The site on this target, a DUF995 domain-containing protein from Burkholderiaceae, posed a problem of mixed chemistry. Aromatic rings lay beside charged and polar groups, so a binder had to cover greasy surface without leaving buried charges unpaired. The binder was a 118-residue nanobody (VHH).

Target sequence: MIGVLLLAGAALAQTSPANKPIESTHRAGPNGLEGWIESYPFEDGQSYPTTLVIAQGRYVIRRIKGDPFVWRWMFWENGKQVAYQTGSLHFNLWCVLVDIPSGRELAHHDCYRELADDAPAWVKSLQDAR

Starting nanobody: QVQLVESGGGLVQPGGSLRLSCVASGFTSDDYDMNWFRQAPGKEREFVAGVRGVSGRTYYADSVKGRFTVSRDDAKNTVYLQMNSLKPEDTGVYYCKRIDFTLKKVLWGQGTQVTVSS

Structure prediction before any mutation:
């Protein structure tokens, strides 16, 4: 429960970590792209990784909300697409492929269990992403 | 103000069925994750099944797939766990847990006892 009290850099009654998400390390991609995870603190003192942010040239161009979380992700097809793993806490995880320019979901795949040898390449690669 | 209350537990013979309810009060959005956990005596609390409020997508632990079904009645703010083909291994206290992304809260219910015994 550190976050509620430790935002006491302002007056204690006015400290609110919920106003600003915690950002993961930004990862560079092709063509000036970068991406990162925004995590939001909850009353239980944990922060939950709910949003994948994609930016280019310092402009946010895509915000992808997990269902409910985003655990791992990577750029795909030279930055035309992004792949991410989503789901609750470790159960029934799904891998999703999104077209970055349109924001449209292109594909999804069950990625909770050991993948078959013929699983799509983007799904297999995503299992090794951070 | 916000509250989760489980009900529907009881004693049942192997092969029988029970339906658990988790009533959520004080919540105003569908942006939540609602899960059932169970705890047998001397064991850690383990995930059983869950539902994502926004999409309605359900998910299950391997040990209950095909036997248990999560459903919900949004008008009553209730999530159900239909438990069929019960086994002695299903005995334990069943808890509902809600992660609410609008309120940024995590809550547990008080639990309801399920006993499967001949």
């Amino acid at each position: 429960m550190i976050g509620v009290l430790l935002l006491a850099g302002a007056a204690l009654a006015q400290t609110s970590p919920a106003n600003k998400p915690i950002e993961s390390t930004h990862r560079a991609g092709p063509n000036g792209l970068e991406g990162w995870i925004e995590s939001y603190p909850f009353e239980d003192g944990q922060s939950y990784p709910t949003t994948l942010v994609i930016a280019q040239g310092r402009y946010v161009i895509r915000r992808i909300k997990g269902d409910p979380f985003v655990w791992r992700w990577m750029f795909w097809e030279n930055g035309k697409q992004v792949a991410y793993q989503t789901g609750s806490l470790h159960f029934n995880l799904w891998c999703v492929l999104v077209d970055i320019p349109s924001g449209r979901e292109l594909a999804h795949h069950d990625c909770y269990r050991e993948l078959a040898d013929d699983a799509p390449a983007w799904v297999k690669s995503l299992q090794d992403a951070r | 103000q916000v509250q989760l209350v489980e009900s529907g537990g009881g004693l049942v013979q192997p092969g029988g069925s029970l339906r658990l309810s988790c009533v959520a009060s004080g919540f105003t959005s569908d942006d939540y994750d609602m899960n059932w956990f169970r705890q047998a005596p001397g064991k850690e609390r383990e995930f059983v099944a869950g539902v994502r409020g926004v999409s309605g997508r359900t998910y299950y632990a391997d040990s209950v797939k095909g036997r248990f079904t999560v459903s919900r009645d949004d008008a009553k703010n209730t999530v159900y766990l239909q438990m069929n083909s019960l086994k002695p291994e299903d005995t334990g206290v069943y808890y509902c847990k809600r992660i609410d992304f609008t309120l940024k809260k995590v809550l547990w219910g008080q639990g309801t006892q399920v006993t499967v015994s001949s």

All structures and outcomes came from computational prediction and assessment of the interface, not from measurement. Numbering is sequential along each chain, and residues belong to the nanobody unless assigned to the target. Each design was built from and compared with the parent sequence, the best one up to that point.

## Design 1

p.Arg52Gly and p.Ile99Val shortened two residues: Arg52 (CDR2) had salt-bridged target Asp67 and touched Pro68, and Ile99 (CDR3) had contacted target Phe42. The variant was predicted to bind far worse. No reliable complex emerged, perhaps because both charge pairing and nonpolar bulk were removed.

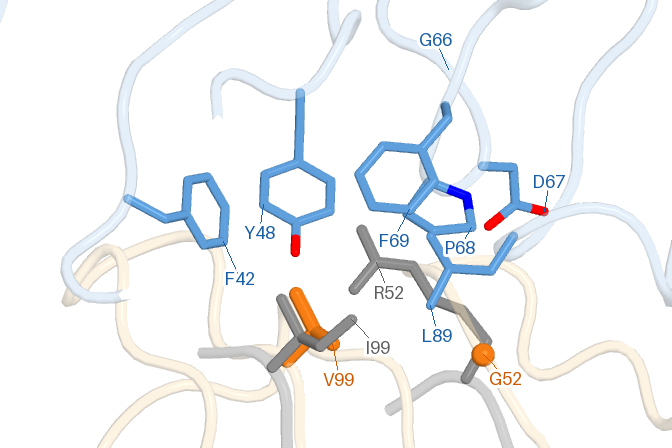
p.Arg52Gly and p.Ile99Val near target Phe42, Asp67 and Pro68, with old side chains gray, new ones orange and target residues blue. Here and below, any dashes link polar atoms that lie close in one sampled model; the text follows the consensus of the predictions, so the two can differ.

## Design 2

p.Ile99Trp and p.Val106Asn changed CDR3 residues lying against target Phe42 and target Asp44 and Tyr48, respectively. The variant was modelled as a severely compromised binder. Its placement was uncertain, although tryptophan may have been too bulky.

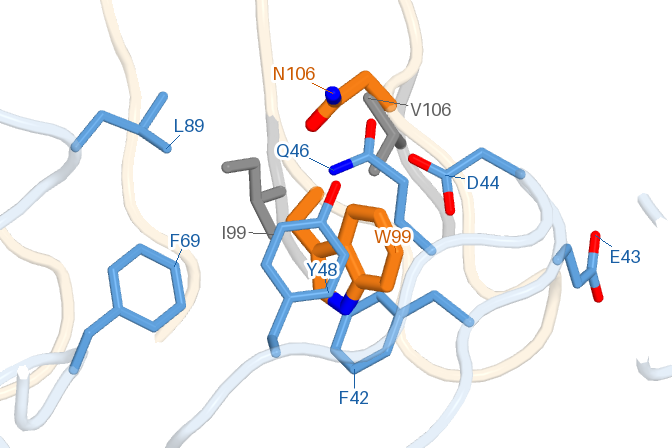
p.Ile99Trp and p.Val106Asn, overlaid on the parent pose, near target Phe42, Asp44 and Tyr48.

## Design 3

p.Ser55Met replaced a CDR2 serine that grazed target Asp67, and p.Lys104Gln a CDR3 lysine resting on target Tyr40 and Phe42, its backbone hydrogen-bonded to that of Glu43. The pair appeared to hurt predicted binding greatly. No dependable structure showed why.

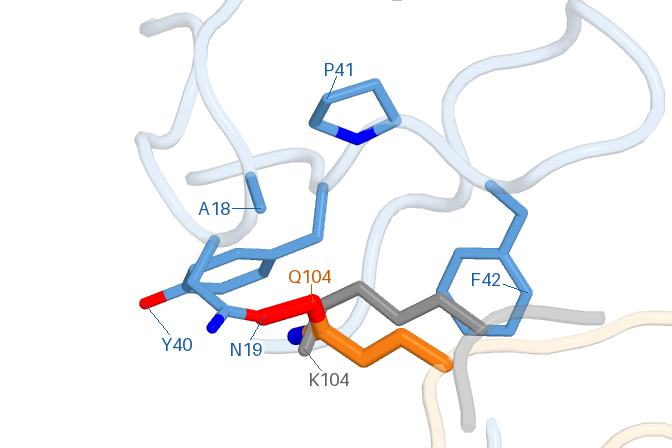
p.Lys104Gln near target Tyr40, Pro41 and Phe42.

## Design 4

p.Ile99Ser and p.Lys104Leu altered two neighbours of target Phe42. The complex was predicted to be far weaker than the parent's. Its geometry was unresolved, but serine would offer the ring little nonpolar surface.

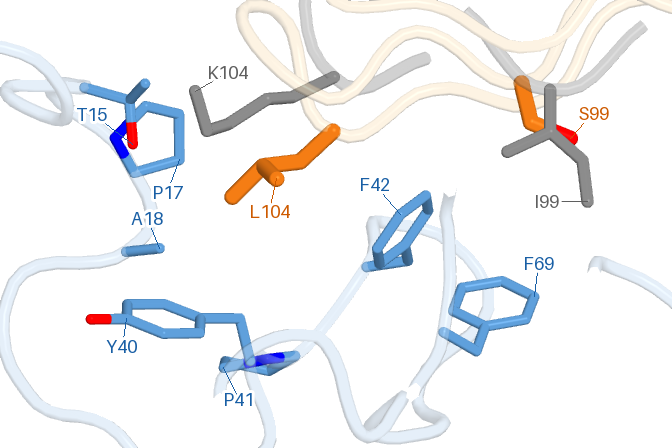
p.Ile99Ser and p.Lys104Leu near target Tyr40, Phe42 and Phe69.

## Design 5

p.Arg52Gly and p.Arg57Tyr replaced both CDR2 arginines paired with target Asp67; Arg57 had also touched target Trp94. Predicted binding was far worse. No credible arrangement was found, possibly because the carboxylate lost both positive partners.

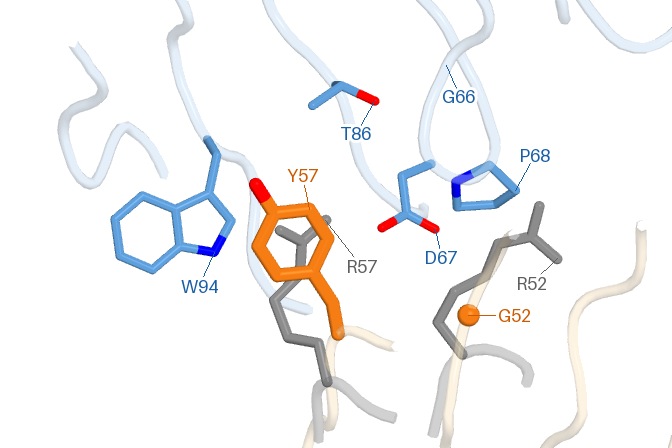
p.Arg52Gly and p.Arg57Tyr near target Asp67, Pro68 and Trp94.

## Design 6

p.Asp33Thr and p.Asp100Leu removed two acids: Asp33 (CDR1) had hydrogen-bonded to target Ser88, and Asp100 (CDR3) had brushed target Phe42. The variant behaved computationally as a much poorer binder. Without a trustworthy pose, the cause remained unclear.

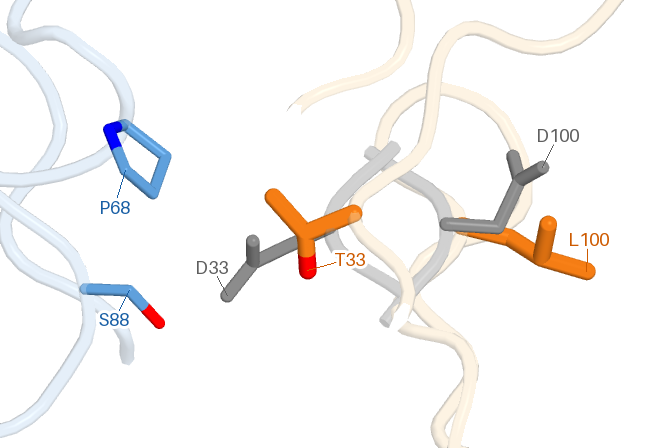
p.Asp33Thr and p.Asp100Leu, overlaid on the parent pose, with target Pro68 and Ser88.

## Design 7

p.Asp33Leu and p.Arg52Tyr replaced the hydrogen-bond partner of target Ser88 and a salt-bridge partner of target Asp67. The pair appeared to help predicted binding, and the variant became the parent sequence. Leu33 met target Pro68 and Phe69, while Tyr52 lay against target Asp67 and Pro68. Asp31 (CDR1) gained a salt bridge to target Lys65, Arg57 packed against target Asp67, and Tyr59 (CDR2) hydrogen-bonded to that residue's backbone. Uncharged side chains probably suited the proline's surroundings while Arg57 still balanced the acid, though the two mutations were not tested separately.

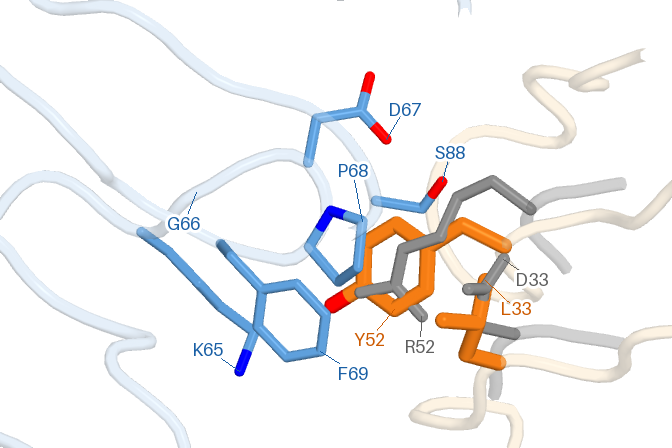
p.Asp33Leu and p.Arg52Tyr near target Asp67, Pro68, Phe69 and Ser88.

## Design 8

p.Ile99Met and p.Val106His changed two residues that now touched target Phe42 and Tyr48, with Val106 also meeting Asp44. The complex was predicted to be tighter than the parent's, and both mutations were carried forward. Met99 additionally reached target Phe69, which Leu33 relinquished, and framework Lys65 lost a hydrogen bond to target Asn92. His106 kept valine's contacts and added hydrogen bonds to target Asp44, Tyr48 and, through backbone, Glu43. A flexible chain among the rings and an imidazole at their polar edge plausibly fitted better together.

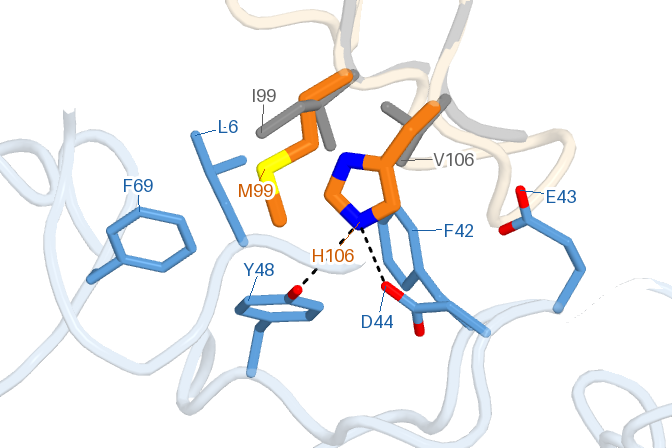
p.Ile99Met and p.Val106His near target Phe42, Asp44, Tyr48 and Phe69, with the old binder overlaid on the new pose.

## Design 9

p.Leu33Met replaced a residue touching target Pro68 and Ser88, and p.Phe101Met a CDR3 ring contacting target Phe42, Thr50, Pro68 and Phe69. The variant was predicted to bind worse. Met33 kept leucine's partners, but Met101 missed target Thr50, and the bond from His106 to target Glu43 disappeared. Methionine may have filled the ring's space incompletely.

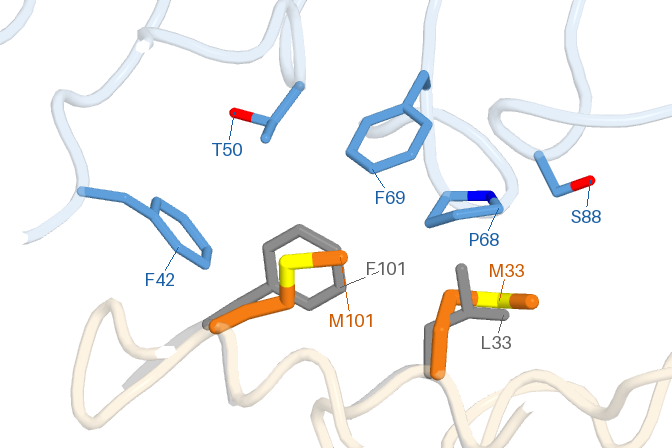
p.Leu33Met and p.Phe101Met near target Phe42, Thr50, Pro68 and Ser88.

## Design 10

p.Phe101Met was paired with p.Tyr52Gln, at a tyrosine that now hydrogen-bonded to target Lys65 besides covering Asp67 and Pro68. The variant was modelled as a compromised binder. Gln52 bonded to target Asp67 but left Lys65 and Pro68, and Met101 again missed target Thr50. Arg57 lost its packing and Tyr59 its hydrogen bond at target Asp67. Removing two rings probably loosened the fit.

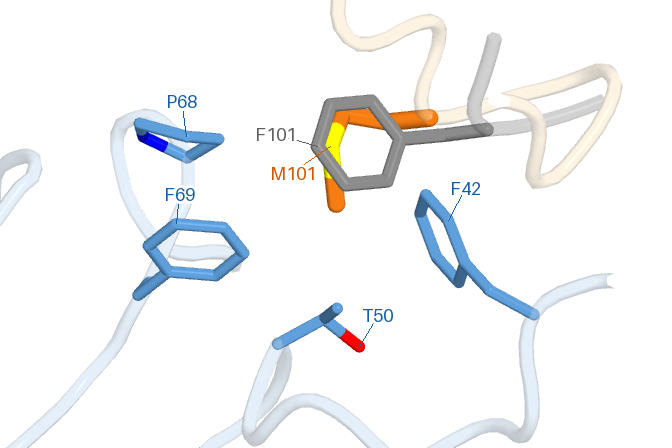
p.Phe101Met near target Phe42, Thr50, Pro68 and Phe69.

## Design 11

p.Leu33Ile and p.Tyr52Phe conservatively altered two neighbours of target Pro68. They appeared to hurt predicted binding greatly. Ile33 exchanged target Ser88 for Phe69, and Phe52, lacking a hydroxyl, could not bond to target Lys65. Arg57 and Tyr59 lost the same contacts as in design 10, and Tyr59 traded target Ser88 for Phe91. Altered branching or the missing hydroxyl may have shifted CDR2.

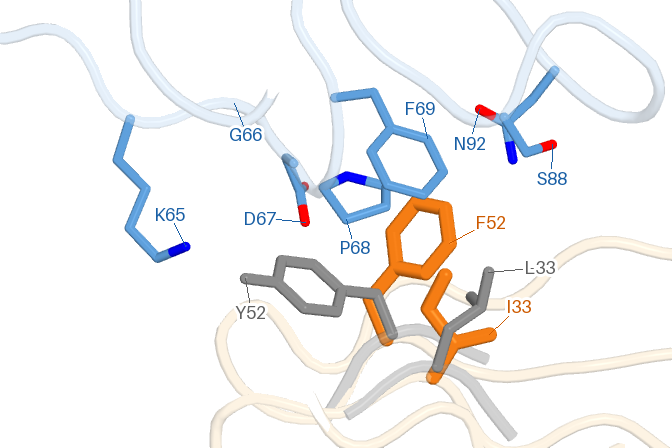
p.Leu33Ile and p.Tyr52Phe near target Lys65, Pro68, Phe69 and Ser88.

## Design 12

p.Asp31Ala and p.Ser55Gly removed a salt bridge to target Lys65 and a hydrogen bond that Ser55 now made to target Asp67. The predicted complex was far weaker than the parent's. Neither replacement held a persistent contact, Tyr52 lost target Lys65, and Leu33 lost target Ser88. The two polar links probably helped secure this loop of the target.

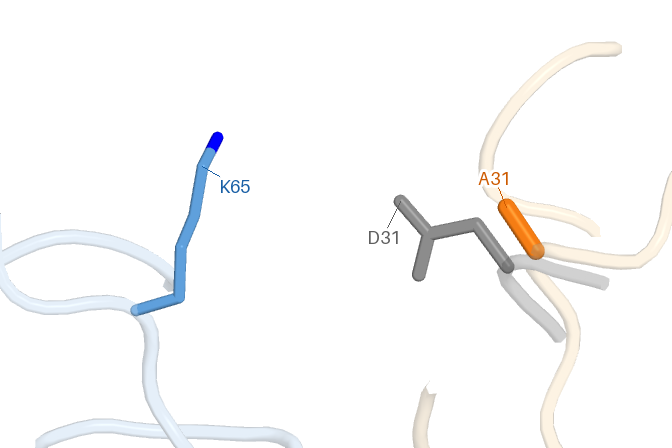
p.Asp31Ala beside target Lys65.

## Design 13

p.Leu33Ile, beside target Pro68 and Ser88, accompanied p.Met99Val, at a residue spanning target Phe42, Tyr48 and Phe69. Binding was predicted to be far worse. Val99 reached only target Phe42, suggesting that it was too short, and Ile33 again swapped target Ser88 for Phe69. Phe101 moved from target Pro68 to Tyr48, and His106 lost its bond to target Glu43.

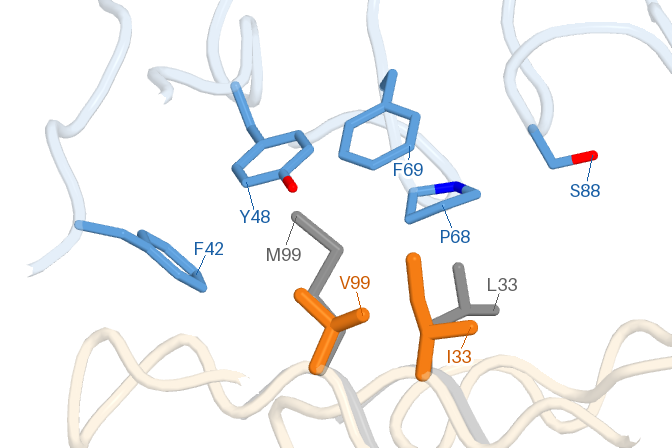
p.Leu33Ile and p.Met99Val near target Phe42, Tyr48, Pro68 and Phe69.

## Design 14

p.Ser55Thr and p.Arg57Lys changed the hydroxyl and cationic partners of target Asp67. The variant behaved computationally as a poorer binder. Both interactions survived, and Thr55 added packing, but Lys57 did not touch target Trp94. Arginine's flat guanidinium may suit the indole better.

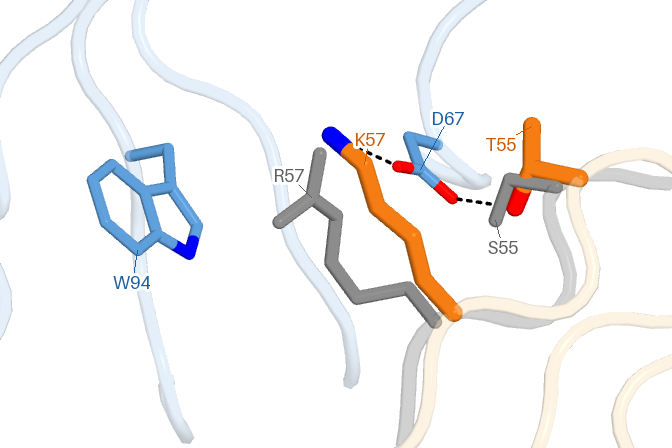
p.Ser55Thr and p.Arg57Lys near target Asp67 and Trp94.

## Design 15

p.Ser55Asp and p.Arg57Asn replaced the same two partners of target Asp67. The pair appeared to impair predicted binding severely. Asp55 placed a negative charge beside that acid, while Asn57 offered it only a hydrogen bond and missed target Trp94. Tyr59 also lost its backbone bond. Repulsion probably compounded the missing salt bridge.

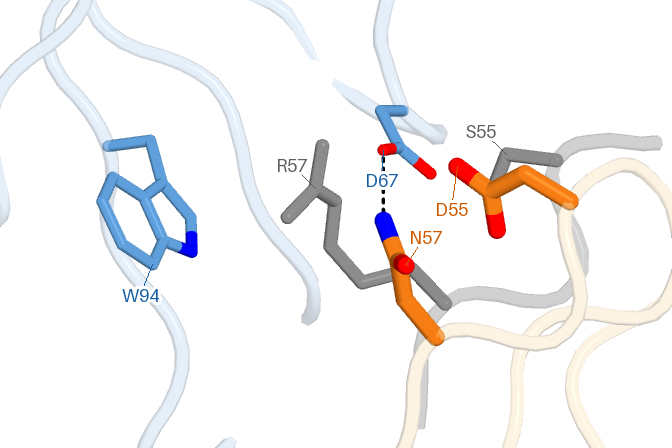
p.Ser55Asp and p.Arg57Asn near target Asp67 and Trp94.

## Design 16

p.Ser55Arg and p.Lys105Trp enlarged the serine bonded to target Asp67 and a CDR3 lysine resting against target Glu43. The complex was expected to be far weaker than the parent's. It could not be modelled reliably, so crowding was only a conjecture.

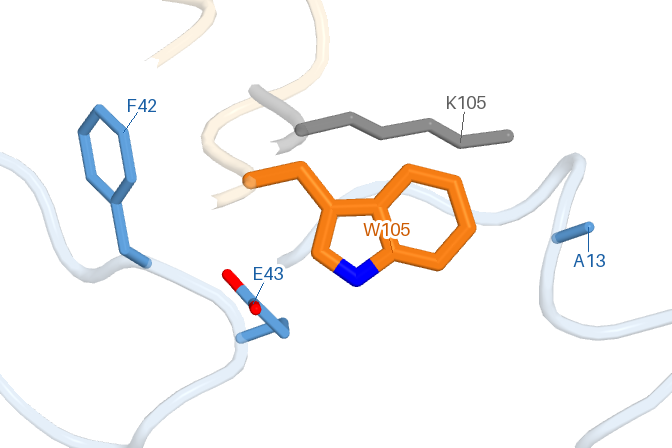
p.Lys105Trp near target Phe42 and Glu43.

## Design 17

p.Ser55His replaced the serine at target Asp67, and p.His106Thr the histidine bonded to target Glu43, Asp44 and Tyr48. The variant was predicted to bind worse. His55 kept the hydrogen bond, but Thr106, probably too short, only skimmed target Phe42 and Asp44. Lys105 gained a salt bridge to target Glu43, while Arg57 packing and the Tyr59 bond at target Asp67 were lost.

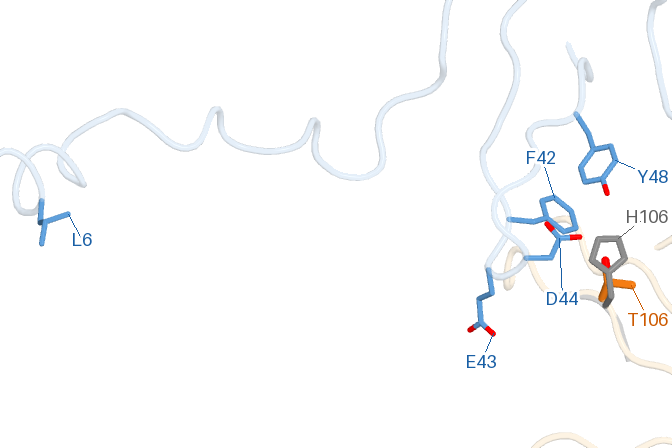
p.His106Thr near target Phe42, Glu43, Asp44 and Tyr48.

## Design 18

p.Asp31Asn and p.Tyr52Asn replaced both partners of target Lys65. The variant was modelled as a severely compromised binder. Asn31 scarcely reached the lysine, Asn52 only hydrogen-bonded to target Asp67, and Leu33 shifted from target Ser88 to Phe69. Small neutral amides apparently replaced neither the charge nor the ring.

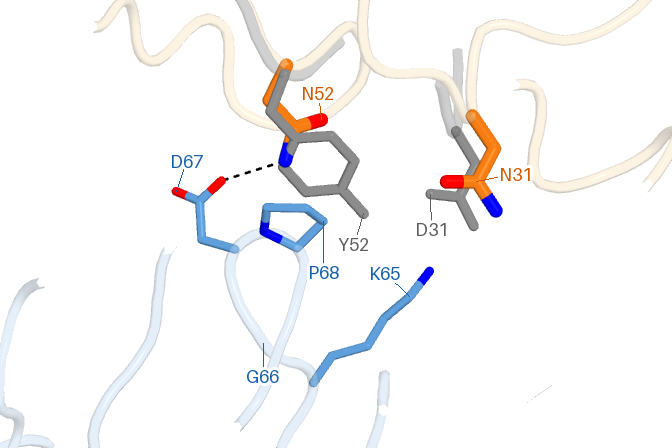
p.Asp31Asn and p.Tyr52Asn near target Lys65, Asp67 and Pro68.

## Final sequence and site preferences

The best overall was design 8, carrying p.Asp33Leu, p.Arg52Tyr, p.Ile99Met and p.Val106His. It had a confidently modelled interface and was predicted to bind far better than the starting nanobody.

Final nanobody: QVQLVESGGGLVQPGGSLRLSCVASGFTSDDYLMNWFRQAPGKEREFVAGVYGVSGRTYYADSVKGRFTVSRDDAKNTVYLQMNSLKPEDTGVYYCKRMDFTLKKHLWGQGTQVTVSS

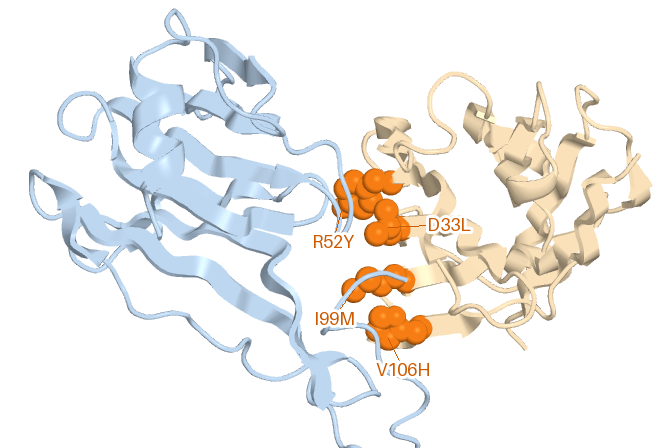
The final complex, with the target pale blue, the binder pale orange and side chains differing from the start as orange spheres.

Because mutations came in pairs, individual preferences remained inferences. Around target Phe42, Tyr48 and Phe69, the predictions favored a long, flexible nonpolar residue at 99 and an aromatic ring at 101, with histidine at 106 bonding to the polar rim. Lys104 and Lys105 lay along target Tyr40, Phe42 and Glu43, and framework Phe37 and Phe47 met target His90.

Along target Lys65 to Pro68, the predictions favored an acid at 31 for the lysine, leucine at 33 and tyrosine at 52 over the proline, and a small hydroxyl at 55 with arginine at 57 for the aspartate, supported by Tyr59. They disfavored pairs of changes that put an acid beside target Asp67, left target Lys65 unpaired, shortened residues 99 or 106, or removed the rings at 52 or 101. Even conservative substitutions at 33, 52, 55 and 57 accompanied weaker predicted binding.